Student: The target is a DUF2634 domain-containing protein from Leptospira: MRGLLIRNNDTVRENGRLVVIDGIDYYKQRILIAIKTNFQENVYARNVGINWVQIFSEKVSQDRILSELRKVILKDSETVAVTSLEIVEFNRDNRKLSVKFKLISIYGNLTLIEDL

The starting antibody Fv, numbered sequentially along each chain, is: VH: EVQLQESGAELMKPGASVKISCKATGYNITDNQMEWIKQRPGHSLEWIGEIDPYYGETYYNEKVKGKVTFTADASSNTAYMQLSSLTSEDSAVYYCARWNSVLDYWGQGTTLTVSS VL: DIELTQSPATLSVTPGDSVSLSCRASQSYSDNLHWYQQKSHESPRLLIKYDNELASGIPSRFSGSGSGTDFTLSINSVETEDFGVYFCQQYPKFISTFGGGTKLDIK

Tutor: All structures and outcomes here come from computation, not experiment.

Student: The first trial is H:W99D, with H: and L: marking the binder's heavy and light chains and target residues left unprefixed. This CDR-H3 tryptophan rests against S67 and R70. Does the mutation damage the interface?

Tutor: Yes, predicted binding suffers badly, and no reliable pose emerges. Aspartate could in principle pair with R70, but probably cannot replace a broad ring lying against the target's helix.

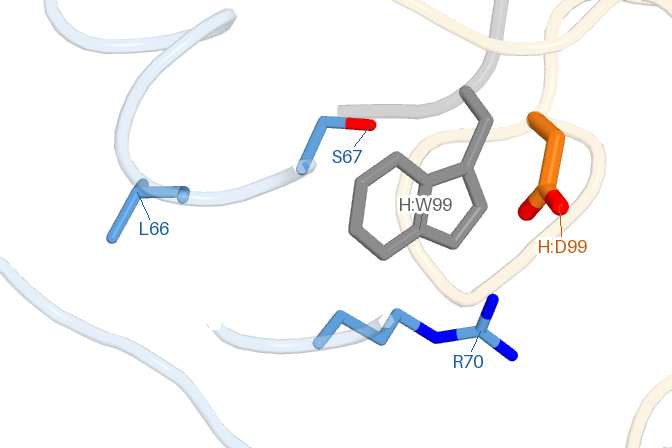
H:W99D near L66, S67 and R70, with the old side chain gray, the new one orange and target residues blue. These views use one predicted model apiece and draw its polar contacts as dashes; only those that persist from model to model count as bonds in the text.

Student: H:D52, in CDR-H2, forms salt bridges with R64 and K71. How would you classify H:D52Q?

Tutor: As strongly affinity-reducing in the prediction, with no dependable placement on the target. Glutamine is longer and neutral, and this basic patch seems to favor a short acid.

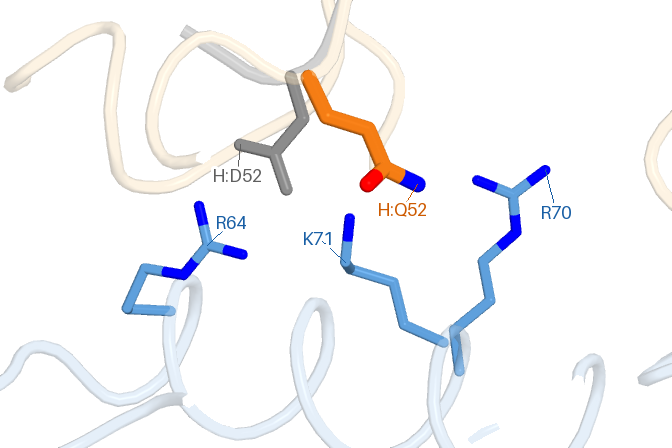
H:D52Q overlaid on the earlier design's pose, with R64, R70 and K71.

Student: What happens with L:D31N/L:P92I? L:D31, in CDR-L1, has a salt bridge to K102, and L:P92, in CDR-L3, shares a backbone hydrogen bond with V82.

Tutor: Binding probably improves, and this becomes the incumbent, our best design so far. L:I92 packs against V80, while L:N31 only grazes T83. H:E57 gains a salt bridge to K75, though H:N32 loses D63. The nonpolar contact with V80 may help, but neither mutation can be credited alone.

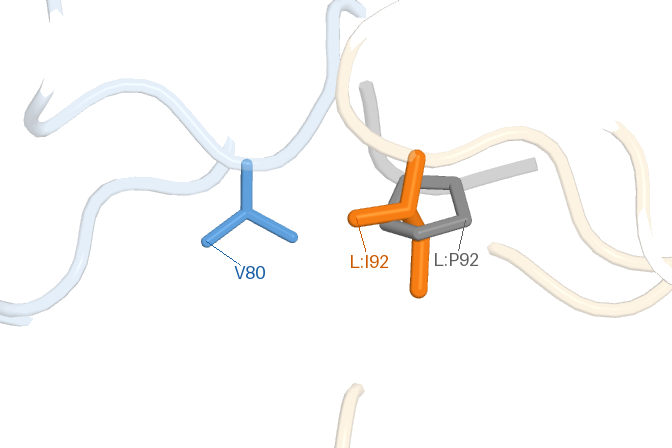
L:P92I beside V80, with the earlier binder overlaid on the variant's pose.

Student: H:E57, in CDR-H2, now pairs with K71 and K75. Is H:E57D harmful or helpful?

Tutor: Neither; it is predicted to be roughly neutral, so the incumbent stays. The shorter acid keeps K71 but lets go of K75, suggesting that the latter bridge is dispensable.

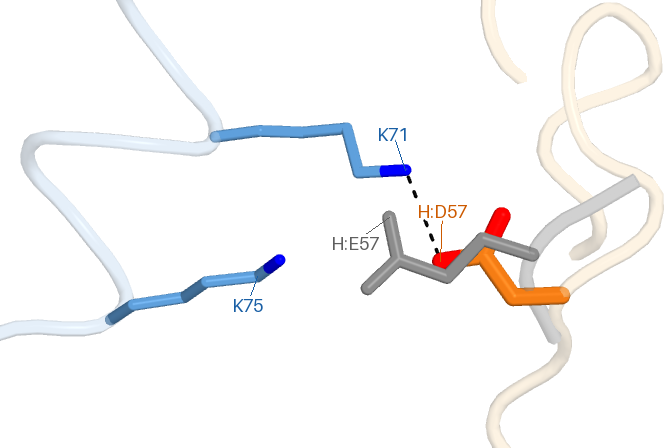
H:E57D with K71 and K75.

Student: H:D31, in CDR-H1, hydrogen-bonds to S61, bonds to S67 through its backbone, and lies against the like-charged D63. H:Y59 only brushes K75. Does H:D31G/H:Y59R strengthen or weaken the complex?

Tutor: It weakens the modelled complex. Glycine keeps only the S67 bond, arginine finds no lasting partner, and H:E57 loses K75. Giving up the S61 bond may outweigh any relief from repulsion, or arginine may be unwelcome near the target's lysine.

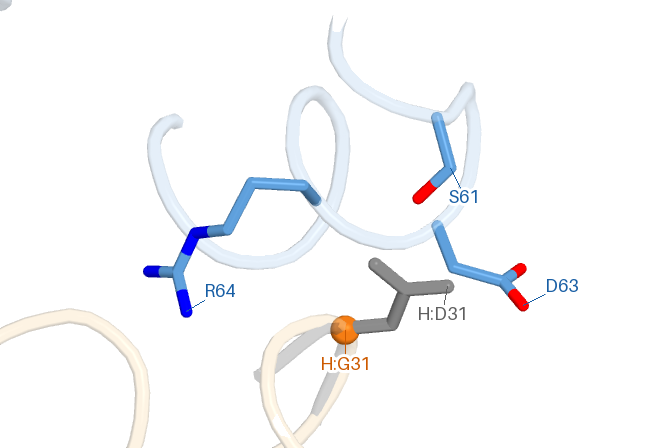
H:D31G with S61, D63 and R64.

Student: H:Y54, in CDR-H2, leans on R64. Would H:Y54F damage the interface?

Tutor: No, binding likely holds, and the incumbent is unchanged. Phenylalanine still covers R64 and also meets Q54, so the ring appears to matter more than the hydroxyl.

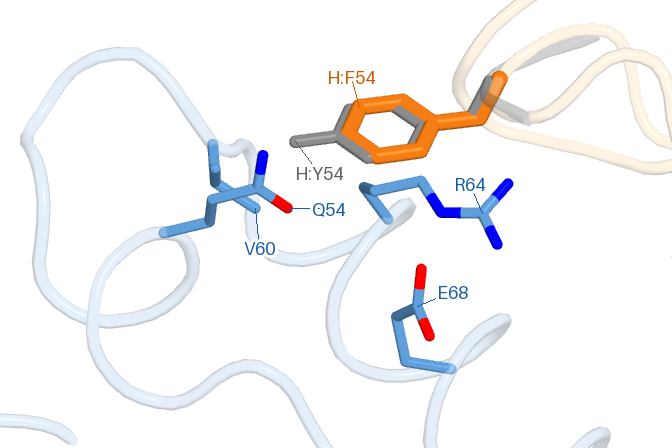
H:Y54F with Q54, V60, R64 and E68.

Student: How would you classify H:D31S/L:Y50F? H:D31 contacts S61, D63 and S67, while L:Y50, in CDR-L2, packs against T83 and hydrogen-bonds to its backbone.

Tutor: Affinity-reducing, by prediction. Serine retains D63 and S67 but loses the S61 bond, and phenylalanine stays against T83 without a hydroxyl to bond with. Either missing hydrogen bond could be responsible.

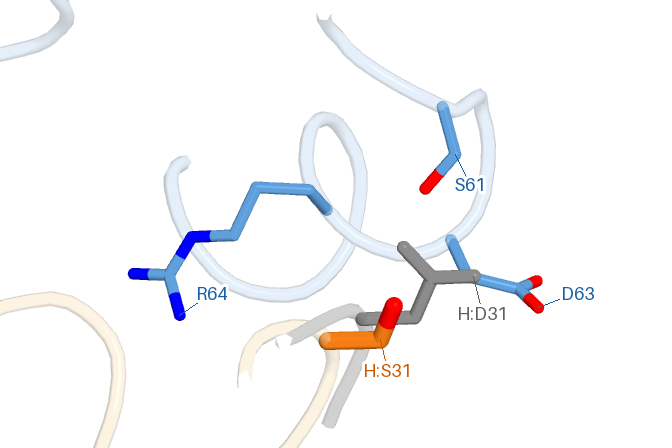
H:D31S with S61, D63 and R64.

Student: L:I92 sits against V80. What happens to binding with L:I92L?

Tutor: It probably deteriorates. Leucine still reaches V80, but neighboring L:K93 loses its hydrogen bond to the L74 backbone, and heavy-chain contacts with K71 and K75 loosen. These side chains are isomers, so shape is the likely cause: isoleucine's branch near the backbone may position the loop better.

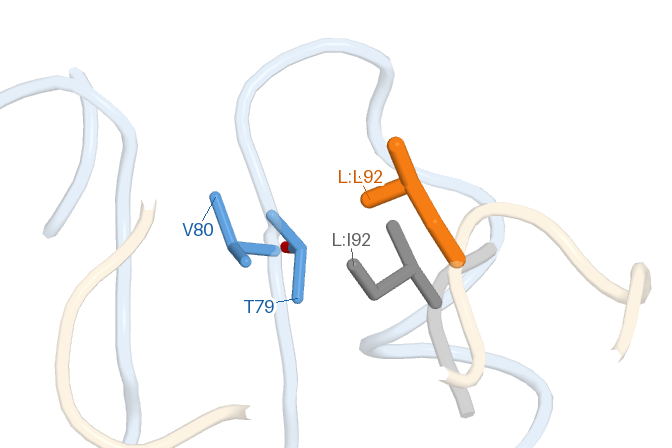
L:I92L with T79 and V80.

Student: Is H:E57Y harmful or helpful, given the glutamate's salt bridges to K71 and K75?

Tutor: Very harmful in the prediction, which yields no credible pose. Since aspartate is tolerated here, the likely problem is lost negative charge beside the lysines, the ring's bulk, or both.

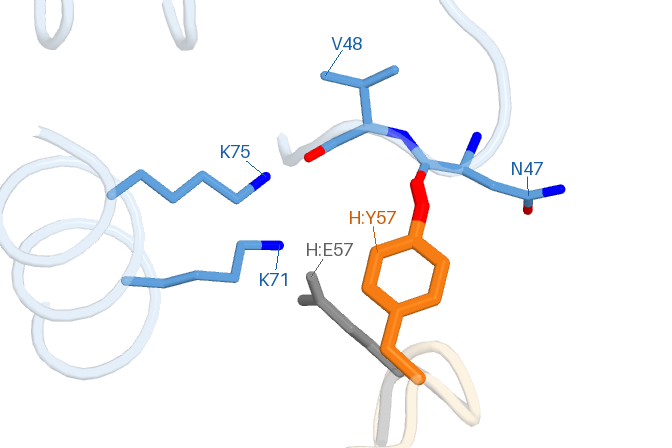
H:E57Y with N47, V48, K71 and K75.

Student: L:Y91, in CDR-L3, makes only glancing contact with L74, V80 and A81. Does L:Y91Q strengthen or weaken the complex?

Tutor: It strengthens the predicted complex and is carried forward in the new incumbent. Glutamine hydrogen-bonds to R70, which also gains a hydrogen bond from H:Q33 and a salt bridge from H:E50. H:N100 releases R70, and H:D52 releases K71. A loosely fitting ring apparently gives way to an amide that helps gather polar partners around the arginine.

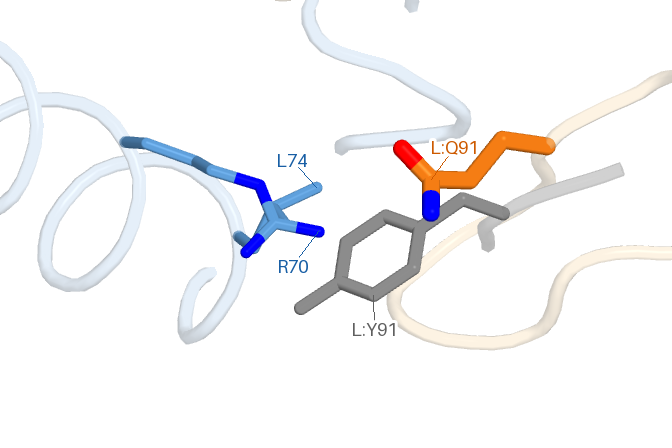
L:Y91Q with R70 and L74.

Student: H:D52 now pairs with R64, and H:R98, in CDR-H3, hardly reaches D63. Does H:D52M/H:R98Y damage the interface?

Tutor: Yes, binding likely suffers severely. Methionine lies against S67 with no bridge to R64, and tyrosine remains marginal at D63. H:T30 also loses its backbone bond to R64, and H:Q33 its hydrogen bond to R70. Losing the acid is a plausible cause, given H:D52Q, though the tyrosine may contribute.

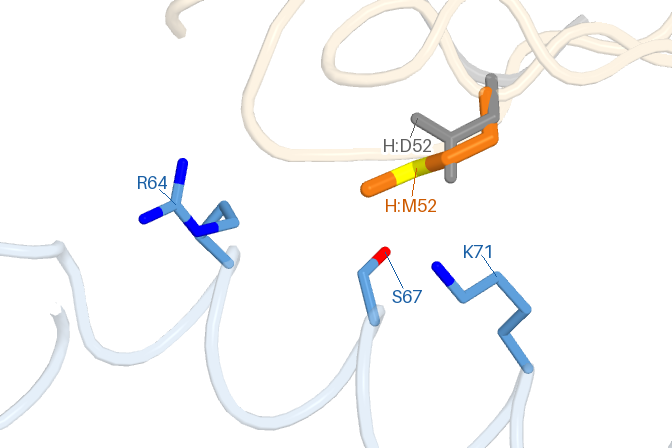
H:D52M with R64, S67 and K71.

Student: H:S101, in CDR-H3, skims T83, S84 and L85. How would you classify H:S101N?

Tutor: Predicted to be affinity-enhancing, so it joins the incumbent. Asparagine packs against S84 and hydrogen-bonds to the L85 backbone. Its extra reach probably lets it use an exposed polar group on the target's strand. Elsewhere, H:N32 and H:R98 regain their bonds to D63, while L:F94 loses its packing on R70.

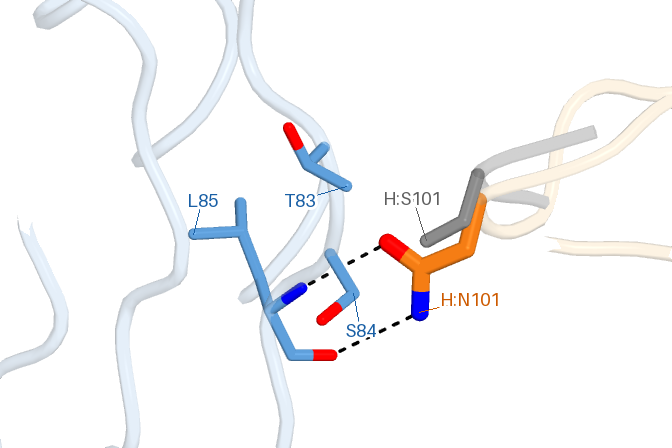
H:S101N with T83, S84 and L85.

Student: L:Y29, in CDR-L1, covers V80 and I104. What happens with L:Y29I?

Tutor: Binding probably deteriorates sharply. Isoleucine only brushes T83 and I104, and H:N101 stops packing against S84. Being hydrophobic is evidently not enough, and spanning this patch seems to take the ring's length and breadth.

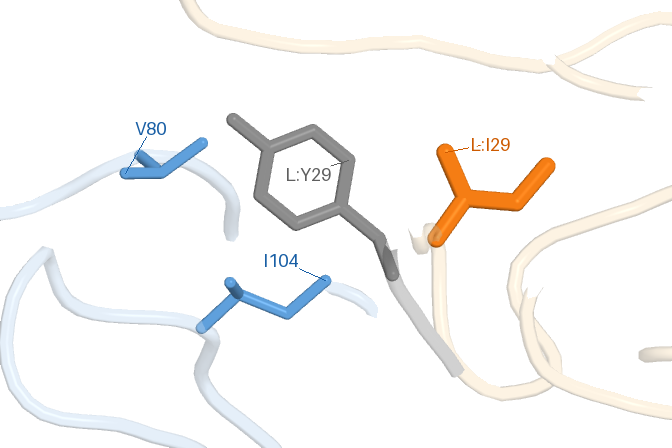
L:Y29I with V80 and I104.

Student: H:D31 now bonds to S61 and, through its backbone, to R64 and S67. L:I92 still meets V80. Is H:D31H/L:I92F harmful or helpful?

Tutor: Harmful, as modelled. Histidine preserves those bonds and adds packing on S61, and phenylalanine still touches V80, so the local contacts don't explain it. Further off, H:R98 loses D63 and H:Y55 loses K71, although other salt bridges form. L:I92L makes the phenylalanine a suspect, without clearing the histidine.

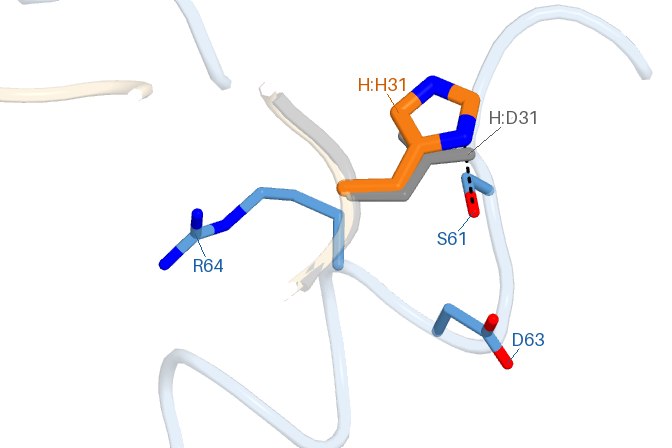
H:D31H with S61, D63 and R64.

Student: Does H:D52P, at the aspartate paired with R64, strengthen or weaken the complex?

Tutor: It greatly weakens the predicted complex. Proline merely grazes K71, and the hydrogen bonds from H:N32 to D63 and from H:Q33 to R70 disappear. Proline may distort the loop, but what it shares with glutamine and methionine is the lack of a negative charge.

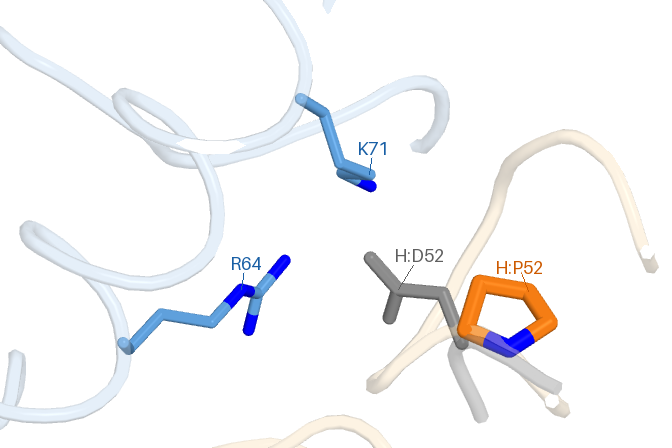
H:D52P with R64 and K71.

Student: Would H:D31R/L:I92H damage the interface? The aspartate bonds to S61, R64 and S67, and the isoleucine rests on V80.

Tutor: Yes, binding likely suffers heavily, and no trustworthy pose is found. Arginine brings bulk and positive charge near R64, while histidine puts a polar ring beside V80. Either could be the cause.

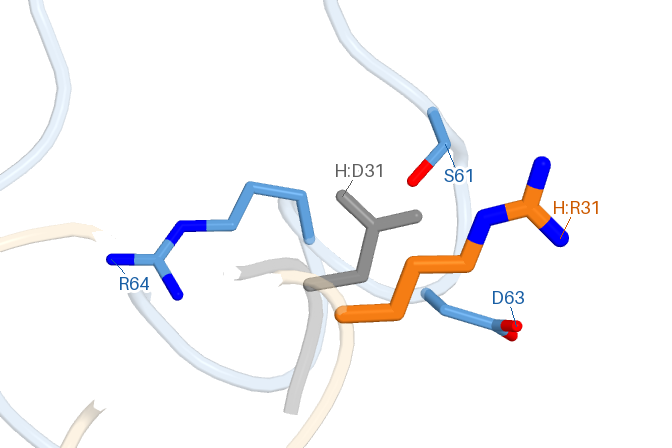
H:D31R with S61, D63 and R64.

Student: L:S30, in CDR-L1, hydrogen-bonds to N109. How would you classify L:S30T?

Tutor: Neutral in the prediction, leaving the incumbent in place. Threonine keeps the N109 bond, and its extra methyl seems neither to clash nor to help.

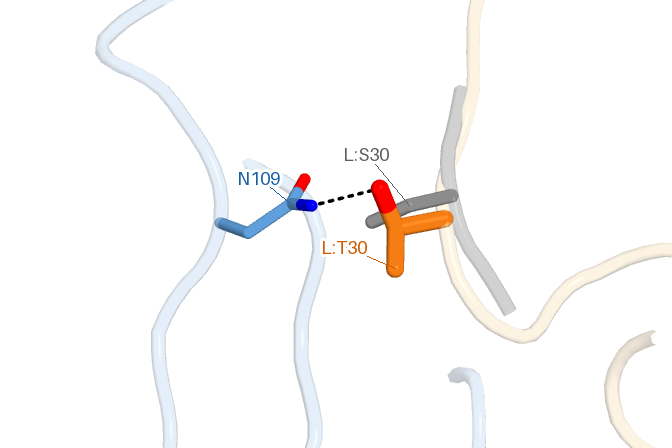
L:S30T beside N109.

Student: H:R98 has a salt bridge to D63, and L:Y50 lies against T83 and S84. What happens with H:R98W/L:Y50F?

Tutor: Binding probably deteriorates. Tryptophan makes no stable target contact, and phenylalanine keeps only T83. D63 also loses H:N32 and ends up close to the acidic H:D31. Poorer charge pairing there is a reasonable explanation, but L:Y50F is never tested alone and may share the blame.

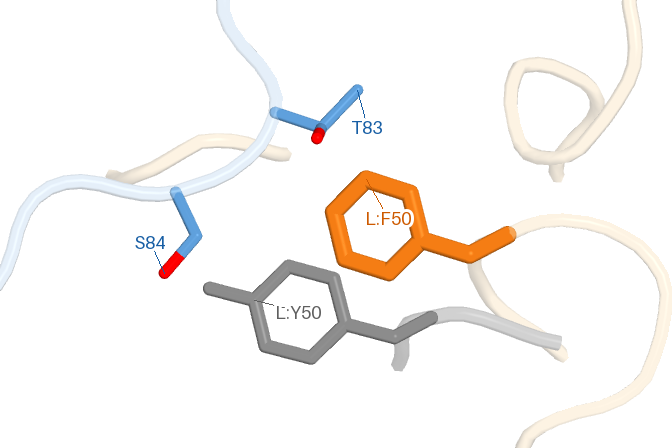
L:Y50F with T83 and S84.

Student: Which design is best overall?

Tutor: The one carrying H:S101N/L:D31N/L:Y91Q/L:P92I. It has a confidently modelled interface and is predicted to bind far better than the start: VH: EVQLQESGAELMKPGASVKISCKATGYNITDNQMEWIKQRPGHSLEWIGEIDPYYGETYYNEKVKGKVTFTADASSNTAYMQLSSLTSEDSAVYYCARWNNVLDYWGQGTTLTVSS VL: DIELTQSPATLSVTPGDSVSLSCRASQSYSNNLHWYQQKSHESPRLLIKYDNELASGIPSRFSGSGSGTDFTLSINSVETEDFGVYFCQQQIKFISTFGGGTKLDIK

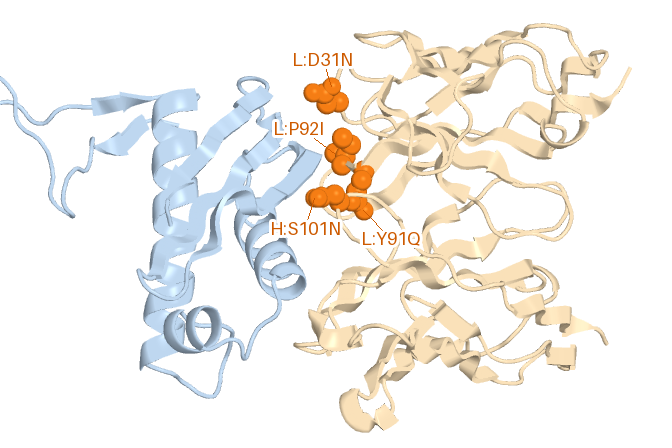
The whole final complex, with the target pale blue, the binder pale orange and side chains that differ from the start as orange spheres.

Student: What does this target want from a binder?

Tutor: Along the helix bearing R64, R70 and K71, the predictions favor acids: aspartate at H:52, and glutamate or aspartate at H:57. R70 suits a mixed surround, with tryptophan at H:99, polar partners at L:Q91 and H:Q33, and the acid H:E50. An aromatic ring at H:54 covers R64, with or without a hydroxyl.

On the strands, they favor tyrosine at L:29 across V80 and I104, isoleucine at L:92 against V80, and asparagine at H:101 reaching the L85 backbone. Serine or threonine at L:30 serves N109. Keeping H:D31, H:R98 and L:Y50 also looks prudent, although that evidence comes only from paired mutations.

The predictions argue against removing the acids at H:52 and H:57, trading the rings at H:99 and L:29 for smaller side chains, or treating hydrophobic residues at L:92 as interchangeable. They favor replacing a loosely touching side chain with an amide where a polar partner lies within reach.